A nanobody interface with a lipocalin-like protein from Sediminibacterium

The starting design was a nanobody that sat against a lipocalin-like protein from Sediminibacterium, with its CDR3 loop lying across the target's strands. All structures and binding outcomes described here were computed predictions, and none was measured experimentally.

Target sequence: MRKEIYIICSLLISLTYSLESKSQQIQSERKLITGTWVSTEGDWTFTFENDSICKEFLVKKLQGKYLYKITSANSYCGKLSQVDVNDKTISYLQLNNVETKEITCYENNGVSKTTLSITEYMMPEAALFKRKLISKKGK

Starting nanobody: QVQLQESGGGLVQAGGSLRLSCAASGSGFSEYVMGWYRQAPGKQRELVAVIYKSYTNYADSVKGRFTISRDNAKNTVYLQMDSLRPEDTAVYYCNAKRPRYAGVNYWGQGTQVTVSS

Backbone model:
Amino acid sequence: MRKEIYIICSLLISLTYSLESKSQQIQSERKLITGTWVSTEGDWTFTFENDSICKEFLVKKLQGKYLYKITSANSYCGKLSQVDVNDKTISYLQLNNVETKEITCYENNGVSKTTLSITEYMMPEAALFKRKLISKKGK
Amino acid sequence: QVQLQESGGGLVQAGGSLRLSCAASGSGFSEYVMGWYRQAPGKQRELVAVIYKSYTNYADSVKGRFTISRDNAKNTVYLQMDSLRPEDTAVYYCNAKRPRYAGVNYWGQGTQVTVSS
Repeated sequence: MRKEIYIICSLLISLTYSLESKSQQIQSERKLITGTWVSTEGDWTFTFENDSICKEFLVKKLQGKYLYKITSANSYCGKLSQVDVNDKTISYLQLNNVETKEITCYENNGVSKTTLSITEYMMPEAALFKRKLISKKGK
Repeated sequence: QVQLQESGGGLVQAGGSLRLSCAASGSGFSEYVMGWYRQAPGKQRELVAVIYKSYTNYADSVKGRFTISRDNAKNTVYLQMDSLRPEDTAVYYCNAKRPRYAGVNYWGQGTQVTVSS
């Protein structure tokens, strides 16, 4: 009886911790992606504002404005890609064009403090971006 | 701007073949990623095949049965569909987009493909 209670509590604690870790990972990526990112090839820029708005620039000219989200494999982009929707290693950067309502899917290869890597669905090569740093003014 | 017009859809018996064509107007056809998508009633639109220059890729469900190709001189992309099955029944859409960028994406009106058993 008491061993069964401890086992059930341990399983519930593990499940709760797993769910919290996933939520924290998603929230961390949303914080990290915020800002301005310039492709390593130089002329392609994304800006991500808070957790909702993305603007895309080509040679400093605005190309589009999107609602963005980072999604799991169980999502529109995952179903479009026909991946295992239960694969927890897969995520997407999804862009919903605010004017046309069209959806663009990028595989999310990872975001760090300095680097964003995405792959356009079914294309062979990742696109790499560096964060555009805001210089700290000091004396 | 790019305008896309599909043709070649129709009714075909299972095991049969169809060839879809998509004519593109406008400049820069050779620089676009061209693709075929399909949507069956009540289902989400899904990618079938893409072609960019000499690179091709296919959904697993059609690999080995469907072939995408392009003729840059005619500004046309093709989908050869062989060994057709009833589950291939859908509206097929041609798509053109610039590689990598989200901001340029053009769709045709679609052509119906119906595969009877």

Residues are numbered sequentially along each chain, not by an antibody scheme. CDR3 met target Trp44, Glu56, Tyr66 and Tyr106 and formed salt bridges with target Glu41 and Glu120. CDR1, CDR2 and framework Leu47 gathered around the target loop running from Tyr121 to Pro124. Each round changed the reference, meaning the best nanobody so far.

1. Arg100Asn replaced a CDR3 arginine that formed a salt bridge with target Glu41 and lay against target Trp44. Predicted binding was much stronger, and this design became the reference. The asparagine kept a main-chain hydrogen bond to target Tyr106, while its side chain bonded to the backbone of target Glu120 and Glu125. A short amide pairing with backbone groups probably suited this site better than a long, charged side chain.

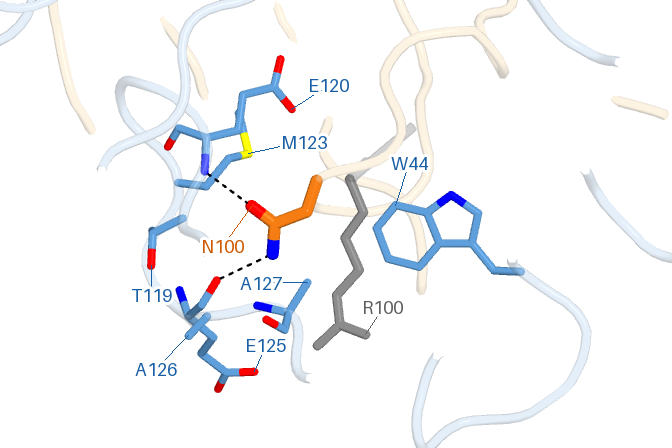
Arg100Asn, with the old side chain gray, the new one orange and target residues, including Trp44, Glu120 and Glu125, blue. Each close-up shows one of several predicted models, with close polar atoms joined by dashes; only those that persist from model to model count as bonds in the text.

2. Tyr58Met and Tyr101Ala were made together. The first tyrosine, in CDR2, only grazed target Met122, while the second, in CDR3, rested on target Trp44 and Leu58. The pair came out ahead in the prediction and was carried forward. Binder Met58 stayed peripheral, Ala101 still touched the tryptophan, and Arg98 gained salt bridges with target Glu41 and Asp43. Removing the CDR3 ring may have made room for that arginine, although neither change was tested alone.

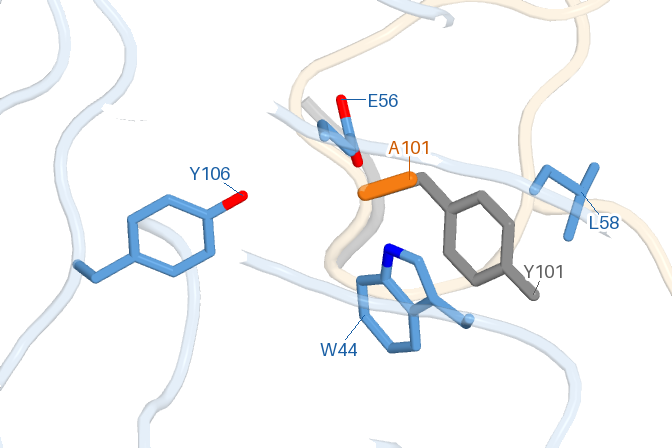
Tyr101Ala beside target Trp44, Glu56, Leu58 and Tyr106.

3. Val33Ala in CDR1 and Asn57Gly in CDR2 shortened residues that touched target Met123 and Met122, respectively. Predicted binding was reduced, and the reference stood. The alanine still reached its methionine, but the glycine hardly did, and binder Val50 lost contact with target Met123. Thinner packing around this hydrophobic loop was a plausible cause, with each change's share unknown.

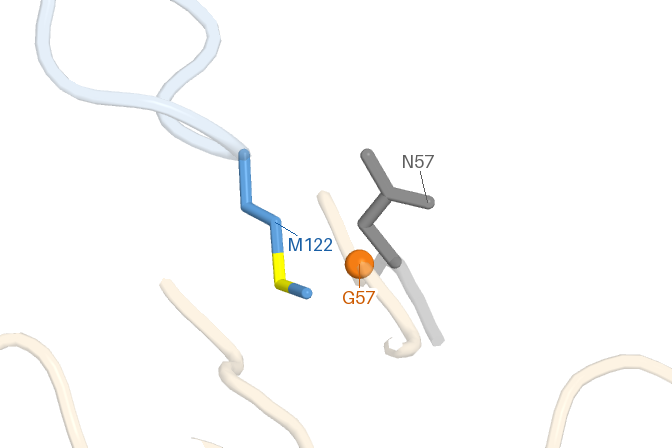
Asn57Gly next to target Met122.

4. Tyr55Phe and Ala102Asp were combined. The CDR2 tyrosine had hydrogen-bonded to the backbone of target Met122, and the CDR3 alanine had bonded through its main chain to target Glu56 and Tyr106. The pair was predicted to destabilize the complex greatly and was dropped. The nanobody shifted on the target, and those bonds disappeared. Either removing the hydroxyl or bringing a carboxylate near acidic target Glu56 could have been responsible.

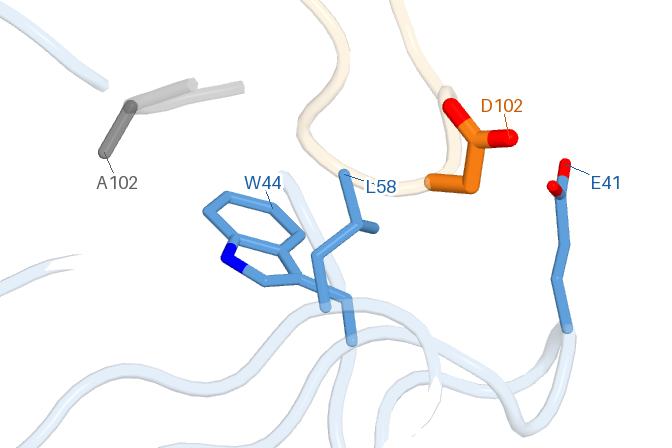
Ala102Asp near target Glu41, Trp44 and Leu58, with the old binder laid onto the new pose.

5. Asn100Arg restored the original residue in place of the amide bonded to the backbone of target Glu120 and Glu125. The design came out far behind in the prediction, so asparagine stayed. Arginine formed salt bridges with target Glu41 and Glu125, but the backbone bonds were gone, and binder Ala102 and Gly103 lost their hold on target Tyr66. Charge pairing apparently could not compensate for a less well seated CDR3.

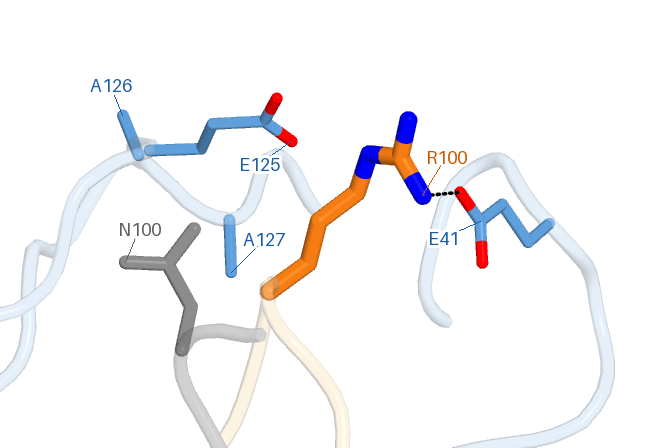
Asn100Arg near target Glu41 and Glu125, with the old binder superimposed on the new pose.

6. Asn100Met put a flexible, nonpolar side chain in place of the same asparagine, which also lay against target Glu120, Met123 and Ala127. Predicted binding was much weaker, and the change was discarded. Methionine made main-chain bonds to target Tyr106 and Glu120, but its side chain could not reproduce the amide's hydrogen bonds, the likely source of the loss. Binder Arg98 also gave up its salt bridges.

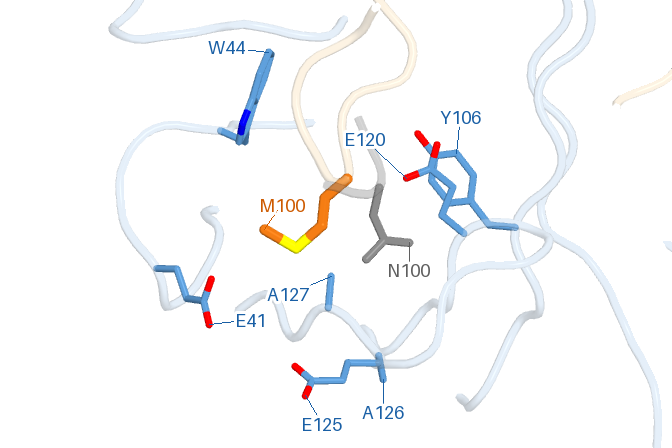
Asn100Met among target Trp44, Tyr106, Glu120, Glu125 and Ala127.

7. Pro99Leu changed a CDR3 proline that only brushed target Trp44. Predicted binding was improved, and the leucine joined the reference. It settled against target Met123, Pro124 and Glu125, while binder Asn100 ceased to touch that methionine. The gain probably came from turning a nearly idle position into hydrophobic cover for the target loop.

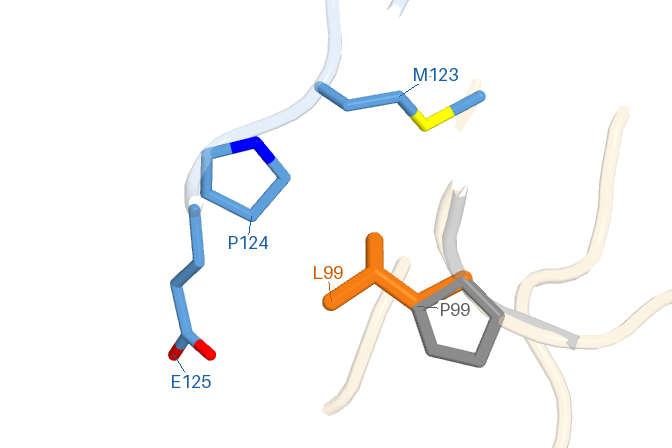
Pro99Leu with target Met123, Pro124 and Glu125.

8. Leu99Val shortened the side chain that now lay along target Met123, Pro124 and Glu125. This variant fell far behind in the prediction, and leucine was retained. Valine made only glancing contact with target Trp44 and Met123, and binder Gln44 lost a hydrogen bond to the backbone of target Lys101. The position seemed to need reach as well as hydrophobicity.

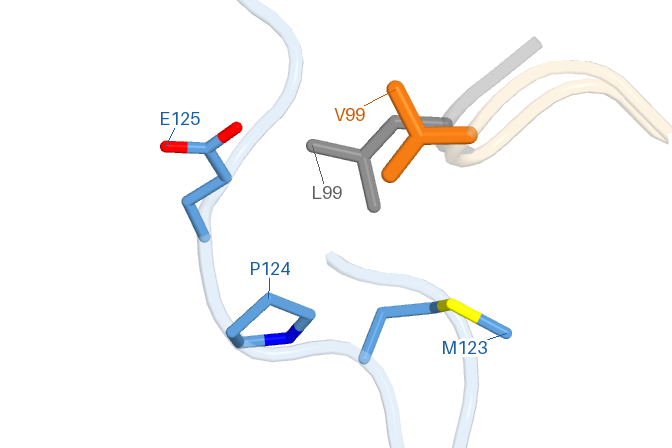
Leu99Val with target Met123, Pro124 and Glu125.

9. Asn100Leu exchanged the amide that engaged the backbone of target Glu120 and Glu125 for a hydrocarbon of similar shape. Predicted binding was sharply reduced, leaving the reference in place. Leucine touched target Ala127 but kept none of the position's hydrogen bonds, and binder Leu99 came away from target Met123. Given the similar size of the two residues, this pointed to a need for polar groups.

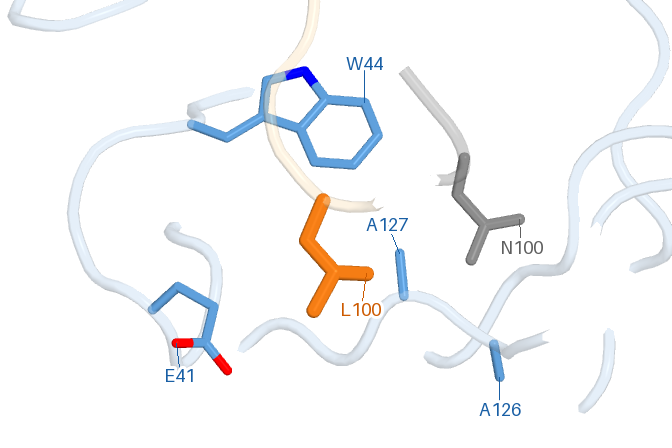
Asn100Leu near target Glu41, Trp44 and Ala127, with the old binder laid onto the new pose.

10. Gly103Ser added a small side chain to a CDR3 residue whose main chain bonded to target Glu56 and Tyr66. Predicted binding was essentially unchanged, and the reference kept its glycine. Serine preserved those bonds, added its own to target Glu56 and touched target Gln63. Losses elsewhere may have offset these gains, since binder Gln44 and Arg98 parted from target Lys101 and Leu58, respectively.

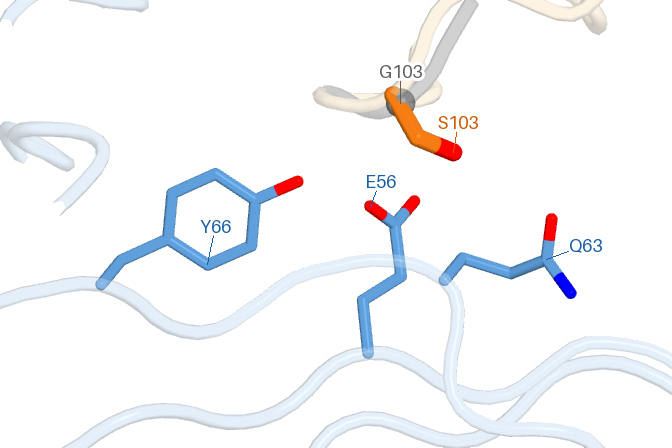
Gly103Ser beside target Glu56, Gln63 and Tyr66.

11. Ala102Val enlarged the alanine that nestled against target Tyr66 and Thr104 and bonded through its main chain to target Glu56 and Tyr106. The change was predicted to destabilize the complex markedly and was not kept. Valine retained most contacts, but now pressed against target Tyr106 without the hydrogen bond. Its branched side chain probably kept the binder's backbone from sitting close enough.

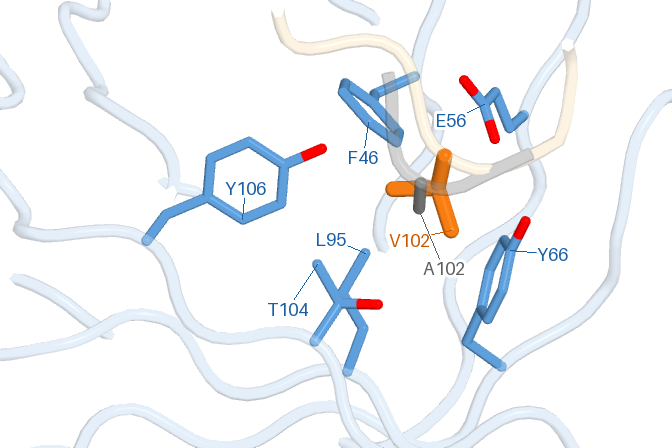
Ala102Val among target Glu56, Tyr66, Thr104 and Tyr106.

12. Tyr52Arg and Asn100Tyr replaced a CDR2 tyrosine that skimmed target Pro124 and Glu125, and the asparagine bonded to the backbone of target Glu120 and Glu125. Predicted binding was far weaker, and neither was adopted. The arginine found no lasting partner. The new tyrosine hydrogen-bonded to target Glu41 but lacked the amide's bonds. Their loss was a likely cause, though a cost from the arginine could not be excluded.

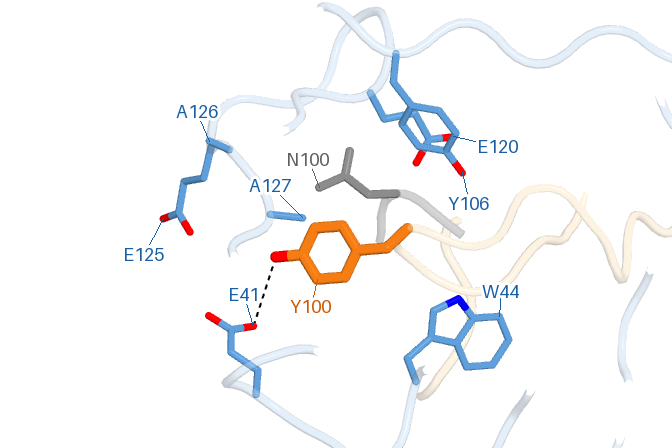
Asn100Tyr among target Glu41, Trp44, Tyr106, Glu120 and Glu125.

13. Asn100Phe introduced an aromatic ring where the asparagine met target Glu120, Glu125 and Ala127. The prediction placed this design far behind the reference, which was retained. The ring packed broadly, against those residues and also target Trp44 and Ala126, while binder framework residues Gln44, Arg45 and Asp60 lost polar contacts. Wider packing appeared to be no substitute for the amide's hydrogen bonds.

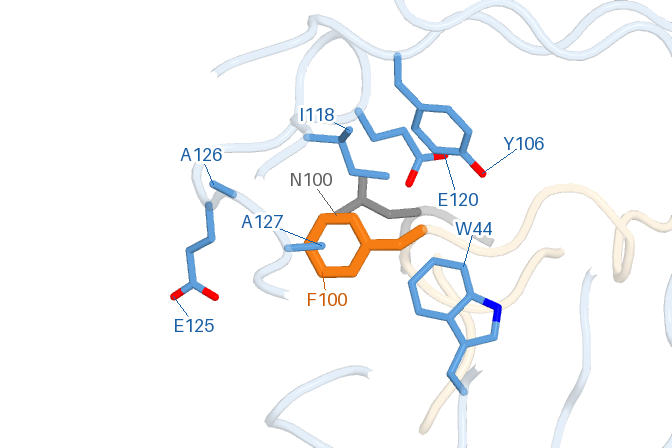
Asn100Phe among target Trp44, Glu120, Glu125, Ala126 and Ala127.

14. Ala102Ile placed a larger hydrophobic residue at the alanine's site against target Tyr66 and Thr104. Predicted binding was greatly reduced, and alanine remained. Isoleucine reached target Phe46, Tyr106, Ile118 and Phe129, but its main chain no longer bonded to target Glu56 or Tyr106, and binder Arg98 and Leu99 lost some packing. Fitting the extra bulk into this hydrophobic patch seemed to displace the surrounding loop.

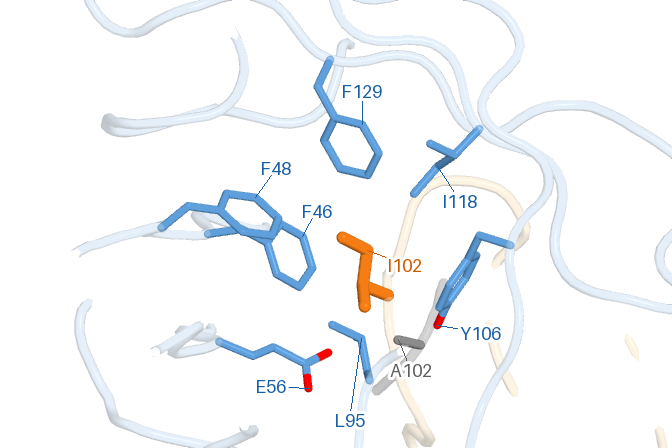
Ala102Ile near target Phe46, Tyr106, Ile118 and Phe129, with the old binder superimposed on the new pose.

15. Val33Arg and Asn100Arg replaced the valine resting on target Met123 and the asparagine bonded to the backbone of target Glu120 and Glu125. Predicted binding was much weaker, and the pair was set aside. Binder Arg33 formed a salt bridge with target Glu120, as did binder Arg100 with target Glu41, but the amide's bonds and polar framework contacts vanished. Since Asn100Arg alone had been very costly in round 5, the effect of Val33Arg remained uncertain.

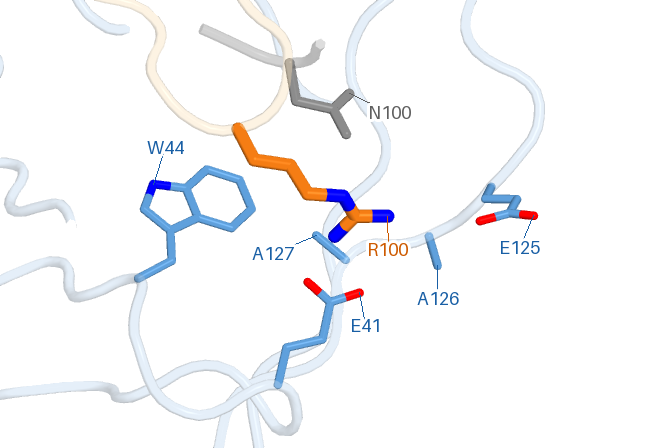
Asn100Arg near target Glu41, Trp44 and Glu125, with the old binder laid onto the new pose.

The best design overall came from round 7 and carried Tyr58Met, Pro99Leu, Arg100Asn and Tyr101Ala. Its predicted binding was much stronger than that of the starting nanobody, and its interface was modelled with confidence.

Final nanobody: QVQLQESGGGLVQAGGSLRLSCAASGSGFSEYVMGWYRQAPGKQRELVAVIYKSYTNMADSVKGRFTISRDNAKNTVYLQMDSLRPEDTAVYYCNAKRLNAAGVNYWGQGTQVTVSS

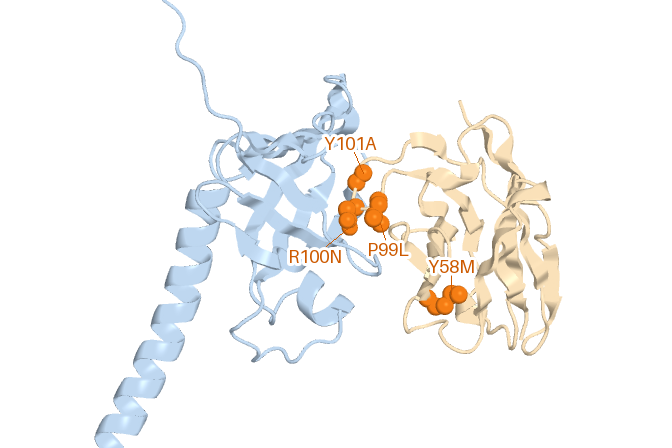
The final complex, with the target pale blue, the binder pale orange and side chains that differ from the start as orange spheres.

The predictions favored a binder whose CDR3 carried the interface through close hydrogen bonding involving the backbones of both partners. The clearest preference was for asparagine at binder position 100, bonded to the backbone of target Glu120 and Glu125. Position 99 favored leucine, long enough to cover target Met123 and Pro124. Position 102 favored a small alanine, with its main chain bonded to target Glu56 and Tyr106, while position 103 accepted glycine or serine.

In the favored model, binder Lys97 and Arg98 paired with target Glu120, Glu41 and Asp43, binder Ala101 rested on target Trp44, and binder Val33, Tyr55 and Asn57 enclosed the target's Met122–Pro124 stretch, although none of these positions was tested alone. The predictions disfavored arginine, nonpolar or aromatic residues at binder position 100, valine at 99 and branched bulk at 102, as well as the paired changes that trimmed positions 33 and 57 or combined Tyr55Phe with an acid at 102. New salt bridges or broader packing did not improve predicted binding when they came at the expense of the CDR3 hydrogen bonds.